Antibody Mutations Against a Probable Leucocin-A Immunity Protein

A phenylalanine juts from a helix of the target, the probable leucocin-A immunity protein of Leuconostoc gelidum. It belongs to a largely nonpolar patch beside a charged loop, and the binder, an antibody Fv, spans both. All structures and outcomes here are model predictions, so experiments might show different effects on binding.

Target: MRKNNILLDDAKIYTNKLYLLLIDRKDDAGYGDICDVLFQVSKKLDSTKNVEALINRLVNYIRITASTNRIKFSKDEEAVIIELGVIGQKAGLNGQYMADFSDKSQFYSIFER

Starting design: VH: QVQLQESGPGLVKPSETLSLTCTVSGFTTDNYQDHWVRQAPGKGLEWLGVITPFKIPIYNTPFTSRLTISVDTSKNQFSLKLSSVTAADTAVYYCARADGQTIDHWGQGTLVTVSS VL: EIVLTQSPDFQSVTPKEKVTITCRASQSVGKKLHWYQQKPDQSPKLLIKHASELESGIPSRFSGSGSGTDFTLTINSLEAEDAATYYCQQSDVEQQTFGQGTKLEIK

A model of the two together, with the target as the first chain:
């Protein structure tokens, strides 16, 4: 069984769904940052060696950014974030040692800085 | 400013595949979403689907078995394929681009007639 | 699927009149309801976004209001060029939908 392909496909589906749900709010505080990060993550999904760790960092960024900006996600948005969280939880302890989850720059390549 | 232009055959035989391409020109942001919308003669607008920069389409549910939306970023194009067409698929087909979920740029539309 | 029901389907109007068009959603869409104008033989054109935000370049006689399930497009002092079909569209869920349209004609 190709576990990475199944998780990769789910990661692509749920990041795409969340982007579509949030993009109308891209000019609102915090939402624009989340949308930008979703787009950067989508670019990296096919090349990352660890989908779970990337998604774990994404979900933590989303939650911290939402808290900081007092964003209340809709029921549908929250459901998608939860599904991403399930993927990210499979990163295990290695994902828990990651750097500052509030740092947006972790999602950009050196060519985009 | 963004410009969209539909291209493809205007006549398609029943049971065959309707195939259209939309060419996008002008400056665009990375946060666009590309739509296909159709309008049967004398009828209202019908949303067919959307594709985001993630290259993953979302289809209107009745069309999921027949519809394929895809992109070719190297040509600044996105495409529509609708298989197994009938006369009910005769319509003006619009390609369109949204900034967010609001569709602010529309192609001129192209009539596709399904007839033997 | 979220069904959008417009009212009326058709209206014949006199220039300078105030015109209202309604759109009712089968479930709440918050403010993710948008209005489009389609003149005969033309592509649709965005008028109002997010229920009440006037798109750049649209005359101020157009306005929108509403939230949740009930929305209104208003044309204050109708002009002859406003003869068109008007559509609402929701983007609250990934399965986007249009209303059936409201056709305005000038008497």
């Amino acid at each position: 069984m190709r576990k990475n392909n199944i998780l990769l496909d789910d990661a692509k589906i749920y990041t795409n769904k969340l982007y579509l749900l949030l993009i109308d709010r891209k000019d609102d505080a915090g939402y624009g940052d989340i949308c930008d990060v979703l787009f950067q993550v989508s670019k990296k999904l096919d090349s990352t060696k660890n989908v779970e760790a990337l998604i774990n960092r994404l979900v933590n960024y989303i939650r911290i950014t939402a808290s900081t900006n007092r964003i209340k996600f809709s029921k549908d948005e929250e459901a998608v974030i939860i599904e991403l969280g399930v993927i990210g939880q499979k990163a295990g302890l290695n994902g828990q040692y990651m750097a500052d989850f509030s740092d947006k720059s972790q999602f950009y390549s050196i060519f985009e800085r | 400013q963004v410009q969209l232009q539909e291209s493809g055959p205007g006549l398609v035989k029943p049971s065959e595949t309707l195939s259209l391409t939309c060419t996008v020109s002008g400056f665009t942001t990375d946060n666009y979403q590309d739509h296909w919308v159709r309008q049967a003669p004398g009828k209202g607008l019908e949303w067919l689907g959307v594709i985001t920069p993630f290259k993953i389409p979302i289809y209107n549910t009745p069309f999921t078995s027949r519809l394929t939306i895809s992109v070719d970023t190297s040509k600044n194009q996105f495409s529509l394929k609708l298989s197994s067409v009938t006369a009910a698929d005769t319509a003006v087909y619009y390609c369109a681009r949204a900034d967010g979920q609001t569709i602010d740029h529309w192609g001129q539309g192209t009539l596709v007639t399904v007839s033997s | 699927e979220i069904v959008l029901t417009q009212s009326p389907d058709f209206q014949s109007v006199t220039p300078k009149e105030k015109v209202t068009i309604t759109c009712r959603a089968s479930q709440s869409v918050g403010k993710k309801l948008h209005w489009y104008q389609q003149k005969p033989d033309q592509s649709p054109k965005l008028l109002i976004k997010h229920a009440s935000e006037l798109e750049s370049g649209i005359p101020s006689r157009f306005s929108g209001s509403g939230s949740g399930t009930d929305f209104t497009l208003t044309i204050n002092s109708l002009e002859a060029e406003d003869a068109a079909t008007y559509y609402c569209q929701q983007s609250d869920v990934e399965q986007q939908t249009f209303g059936q349209g409201t056709k305005l004609e000038i008497k």

Numbering runs sequentially along each chain, without an antibody numbering scheme. Binder residues are marked heavy or light, and unmarked residues belong to the target. Each candidate is made from and compared with the reference, the best design so far.

May I ask whether heavy G100→E is bad news for predicted binding?

Result: Yes, very bad news. This CDR-H3 glycine only grazes I23, D24 and K26. With glutamate, the binder cannot be placed reliably, so repulsion from the loop's aspartates is only a possible explanation.

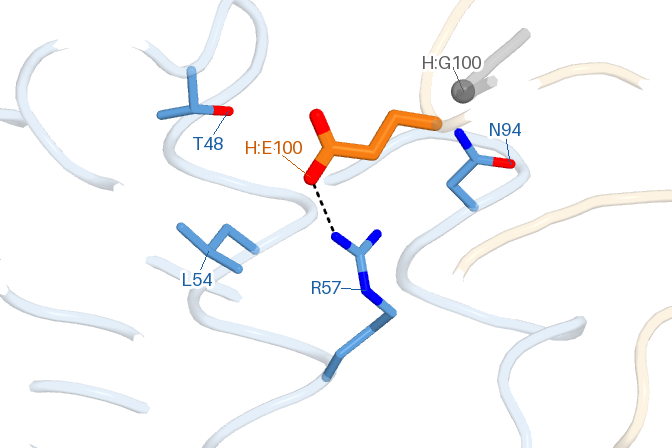
Heavy G100→E, with the old binder overlaid on the new pose, shows the old residue in gray, the new in orange and target T48, L54, R57 and N94 in blue. Throughout, dashed lines are the polar contacts of just the one model drawn; the discussion ignores those that don't recur across predictions.

Is heavy G100→R a predicted upgrade?

Result: Yes, an upgrade. Where glycine offers no side chain, arginine lies against I23 and D24 and forms a salt bridge with D27. Its reach and positive charge probably suit this acidic spot. This candidate becomes the reference.

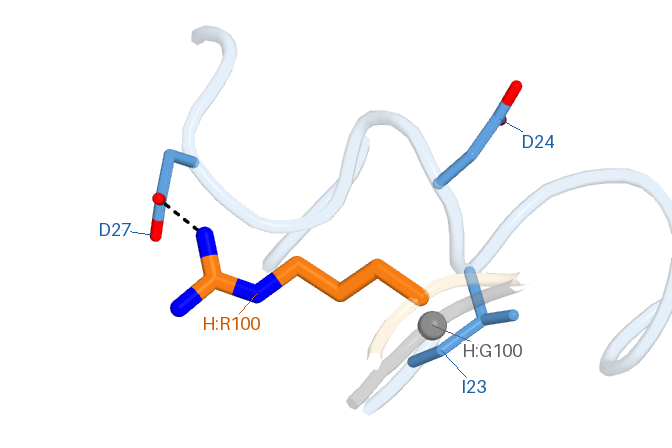
Heavy G100→R is shown with target I23, D24 and D27.

Assume heavy Q101→T is introduced. Is binding predicted to drop?

Result: No, it is predicted to rise slightly. The CDR-H3 glutamine touches I23 and hydrogen-bonds to the backbone of L20. Threonine instead rests on D24 and hydrogen-bonds to it through both backbone and side chain, suggesting that a short hydroxyl-bearing residue fits this carboxylate. The mutation is carried forward.

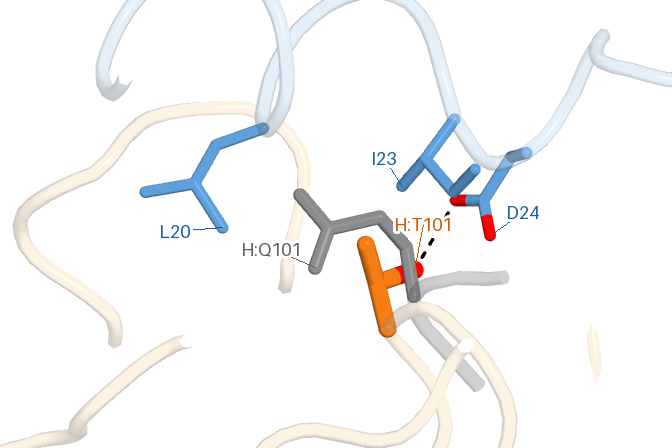
Heavy Q101→T is shown with target L20, I23 and D24.

Would a candidate with heavy N31→Q, heavy F54→T and light V93→Y bind less well than the reference?

Result: Yes, far less well in the prediction. Heavy F54, in CDR-H2, nestles among T15, N16, Y19, L38, F39 and S42, whereas threonine only hydrogen-bonds to N16 and touches S42. Heavy Q31 trades a hydrogen bond to Y19 for bonds to K26 and D36, light Y93 settles against D76, and heavy R100 loses its salt bridge. Lost aromatic packing is a plausible cause, though the mutations are not separated.

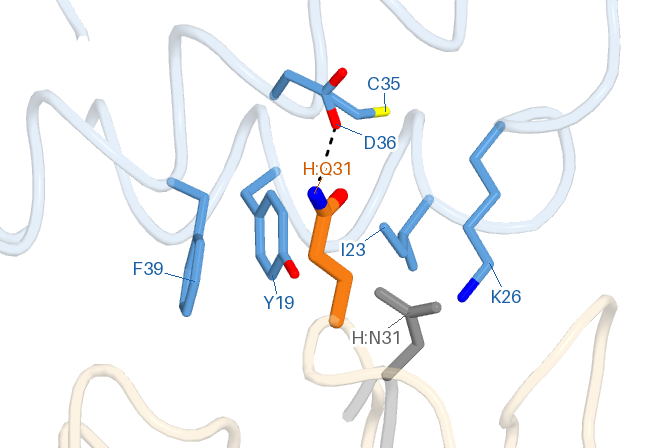
Heavy N31→Q is shown with target Y19, I23, K26, C35, D36 and F39.

May I ask whether combining heavy I56→D, heavy R100→K and heavy T101→S is bad news?

Result: Yes, very bad news for predicted binding. In the reference, heavy I56 in CDR-H2 leans on K12 and N16, while the other two residues hold the charged loop. No dependable pose emerges, so contacts cannot show which mutation does the damage.

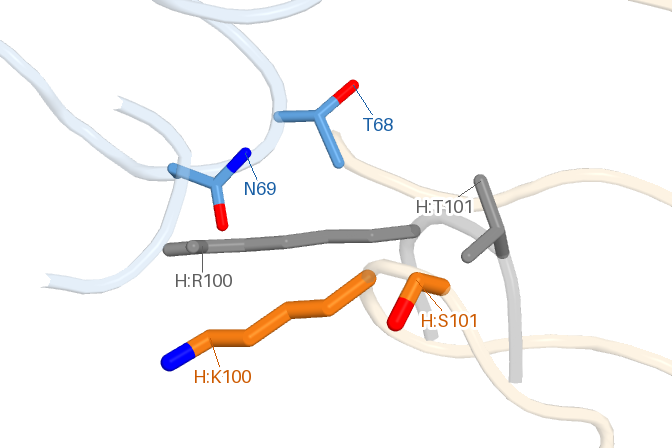
Heavy R100→K and heavy T101→S appear with target T68 and N69, the old binder overlaid on the new pose.

Is the combination of heavy F54→L, heavy I56→Y and heavy R100→E an upgrade?

Result: No, a large predicted downgrade. It reshapes two side chains facing the helices and reverses the charge paired with D27. Disturbing both regions may be too much, but the modelled arrangement is too uncertain to tell.

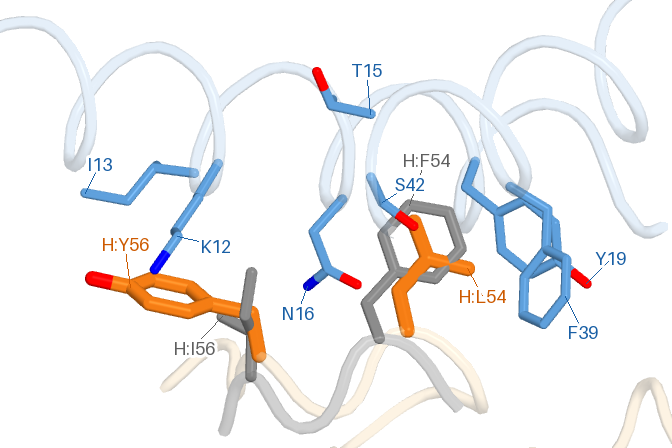
Heavy F54→L and heavy I56→Y appear with target K12, I13, T15, N16, Y19, F39 and S42.

Assume heavy F54→Y, heavy T101→N and light E94→Y are introduced. Is binding predicted to drop?

Result: Yes, it is predicted to drop sharply. The mutations add a hydroxyl to a closely surrounded ring, replace the threonine bonded to D24 and remove an acid beside K17. Any of these could hurt, and there is no trustworthy pose to decide among them.

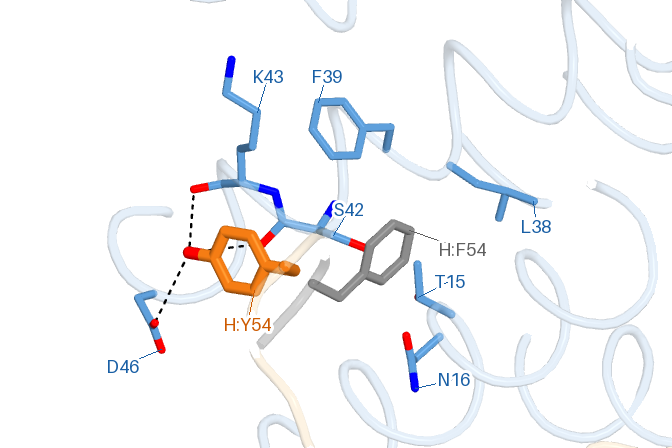
Heavy F54→Y is shown with target T15, N16, L38, F39, S42, K43 and D46.

Would the heavy F54→M candidate bind less well than the reference?

Result: Yes, it is expected to bind less well. Methionine keeps most of phenylalanine's neighbours but loses F39, which heavy P53 now touches. A flexible chain probably fills this space between helices less well than a flat ring.

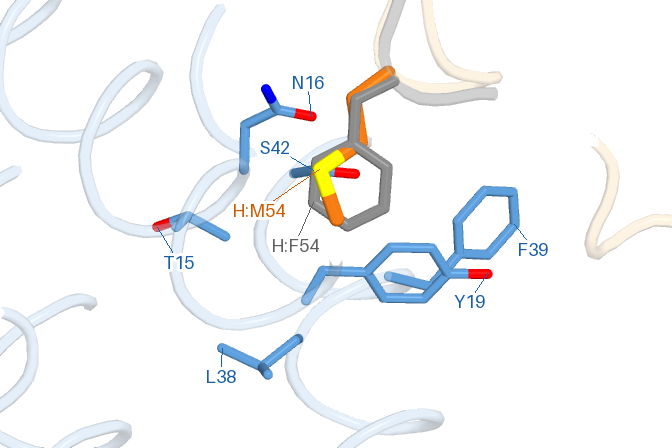
Heavy F54→M is shown with target T15, N16, Y19, L38, F39 and S42.

May I ask whether heavy F54→L alone is bad news for predicted binding?

Result: Yes, it is bad news. Leucine keeps F39 but loses L38, and the hydrogen bond from heavy N31 to Y19 disappears. As with methionine, being nonpolar seems insufficient without the ring's size and shape.

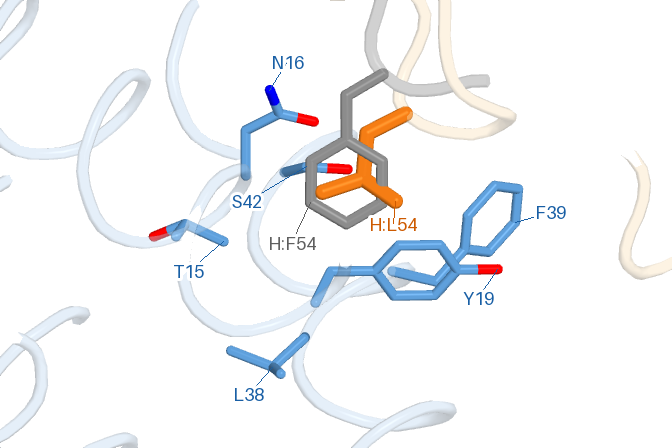
Heavy F54→L is shown with target T15, N16, Y19, L38, F39 and S42.

Is the combination of heavy N31→R, heavy F54→L and heavy T101→R an upgrade?

Result: No, a predicted downgrade. Heavy R31 gains a salt bridge with D36, but heavy L54 misses T15 and L38. Heavy R101 lies along L20, I23 and D24 without threonine's hydrogen bonds. The leucine is unfavorable by itself, so the effect of each arginine remains unclear.

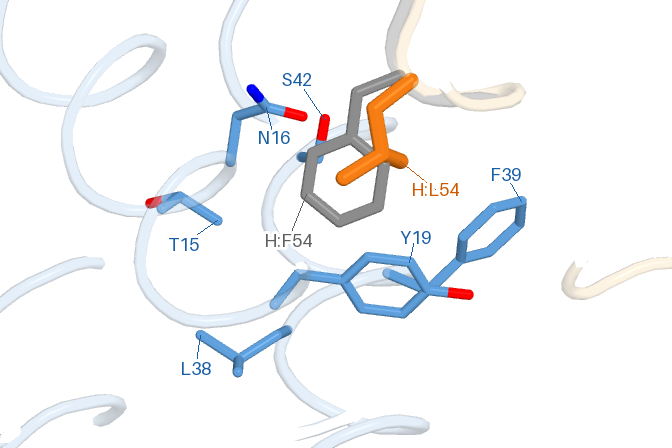
Heavy F54→L appears in this combination with target T15, N16, Y19, L38, F39 and S42.

Assume heavy I56→T is introduced. Is binding predicted to drop?

Result: Yes, it is predicted to drop. Threonine stays against N16 and bonds to it through its own backbone, but loses K12. Isoleucine's larger nonpolar surface may matter for covering that lysine's hydrocarbon stem.

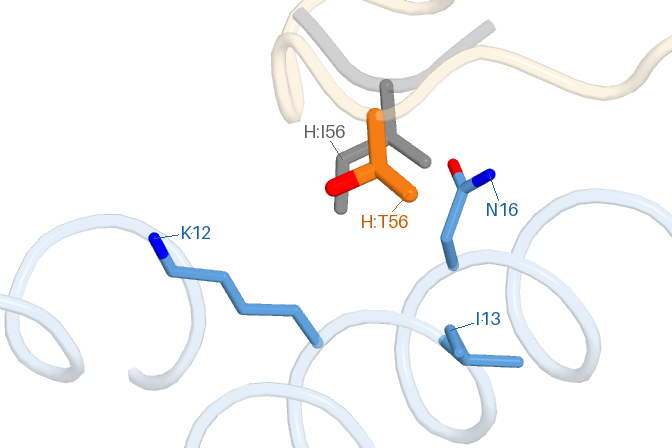
Heavy I56→T is shown with target K12, I13 and N16.

Would a candidate with heavy N31→Q, heavy R100→E and heavy T101→R bind less well than the reference?

Result: Yes, less well as modelled. Heavy E100 pairs with K26 but puts negative charge near D27, arginine's former partner. Heavy R101 leaves D24 for L20 and I23, while heavy Q31 hydrogen-bonds to D36. The losses at the two loop aspartates may together outweigh the gains.

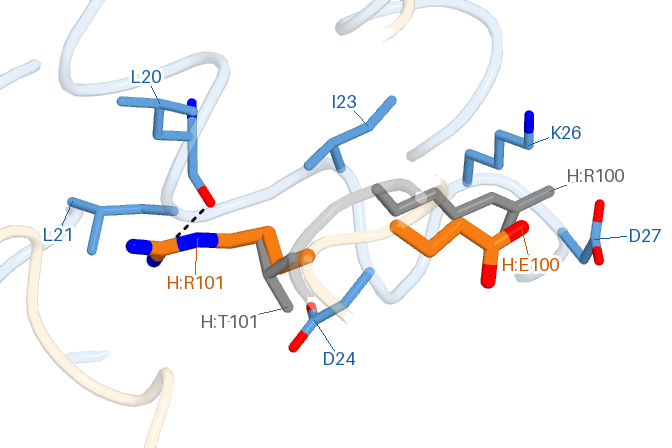
Heavy R100→E and heavy T101→R appear with target L20, L21, I23, D24, K26 and D27.

May I ask whether heavy R100→K alone is bad news for predicted binding?

Result: Yes, it is bad news. Lysine also touches I23 and K26 and forms the salt bridge with D27, so its own contacts do not explain the drop. Elsewhere, heavy T52 and heavy I58 lose L20, and light K32 nears the similarly charged R25. Positive charge alone apparently does not reproduce arginine's benefit.

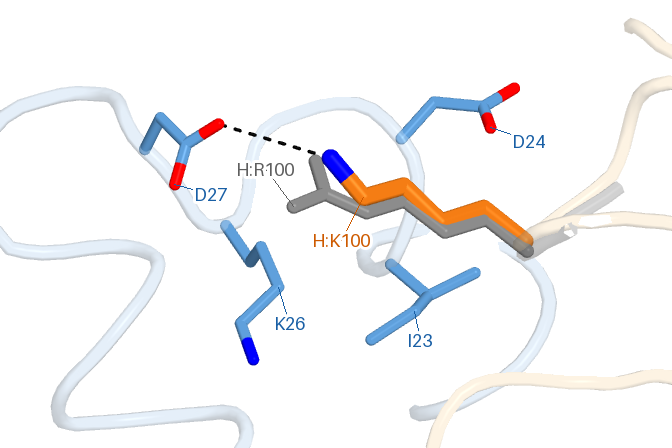
Heavy R100→K is shown with target I23, D24, K26 and D27.

Is the combination of heavy N31→R, heavy Q33→H and heavy P53→A an upgrade?

Result: Yes, a large predicted upgrade. In CDR-H1, heavy R31 exchanges asparagine's contacts with Y19, I23 and K26 for a salt bridge with D36 and packing against F39. Heavy H33 keeps glutamine's contact with L20 and adds Y19, while heavy A53, like the proline, only brushes F39. The new charge pair and ring packing may both help, but no mutation can be credited alone. All three enter the reference.

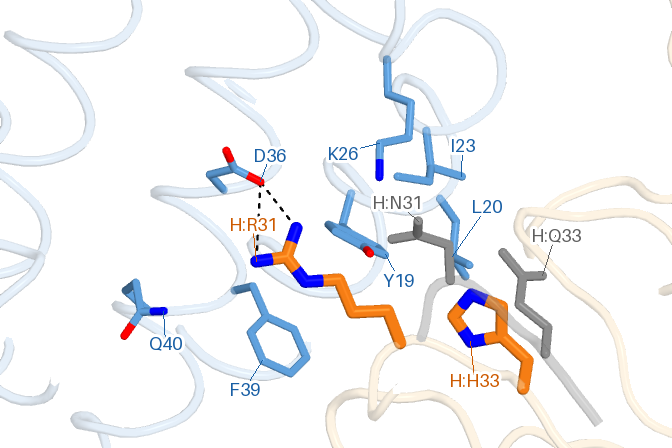
Heavy N31→R and heavy Q33→H appear with target Y19, L20, I23, K26, D36, F39 and Q40.

Assume heavy I56→N is introduced. Is binding predicted to drop?

Result: Yes, it is predicted to drop steeply. Isoleucine rests on K12 and N16, whereas asparagine leaves the binder's position unresolved. Taken with the threonine result, this suggests that the spot prefers a nonpolar side chain.

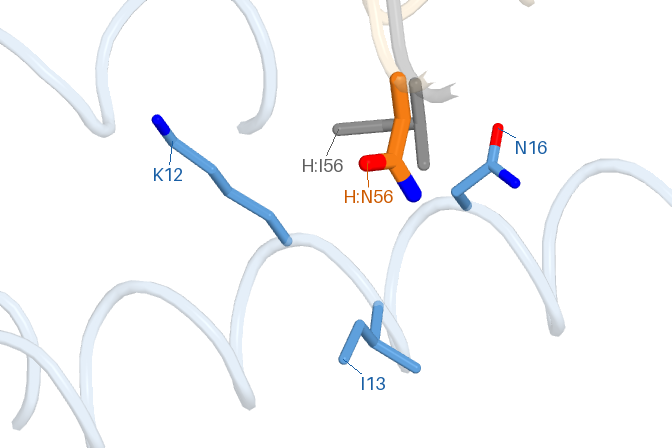
Heavy I56→N is shown with target K12, I13 and N16.

The best design overall carries the heavy-chain mutations N31→R, Q33→H, P53→A, G100→R and Q101→T, with the light chain unchanged. It is predicted to bind far better than the start, and its interface is modelled with confidence.

Final design: VH: QVQLQESGPGLVKPSETLSLTCTVSGFTTDRYHDHWVRQAPGKGLEWLGVITAFKIPIYNTPFTSRLTISVDTSKNQFSLKLSSVTAADTAVYYCARADRTTIDHWGQGTLVTVSS VL: EIVLTQSPDFQSVTPKEKVTITCRASQSVGKKLHWYQQKPDQSPKLLIKHASELESGIPSRFSGSGSGTDFTLTINSLEAEDAATYYCQQSDVEQQTFGQGTKLEIK

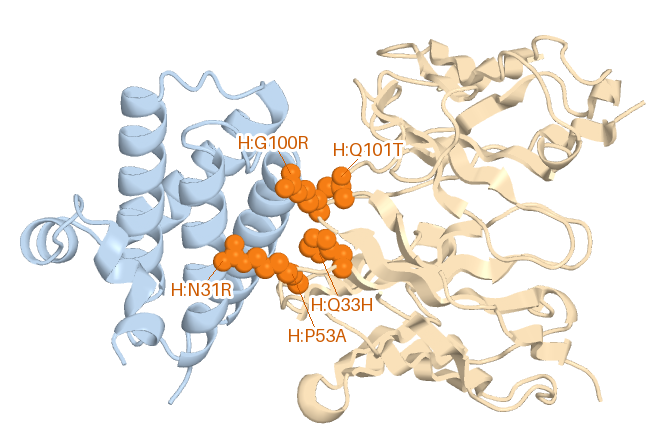
The final complex shows the target in pale blue, the binder in pale orange and the side chains that differ from the start as orange spheres.

The predictions favor a binder that holds both the helices and the charged loop. On the helices, they favor phenylalanine at heavy 54, among Y19, L38 and F39, and isoleucine at heavy 56, against K12 and N16. Arginine at heavy 31 for D36, histidine at heavy 33 for Y19 and L20, and alanine at heavy 53 are supported as a set. At the loop, they favor arginine at heavy 100 for D27 and, slightly, threonine at heavy 101 for D24. They argue against nonaromatic replacements at heavy 54, small polar residues at heavy 56, and either glutamate or lysine in place of arginine at heavy 100.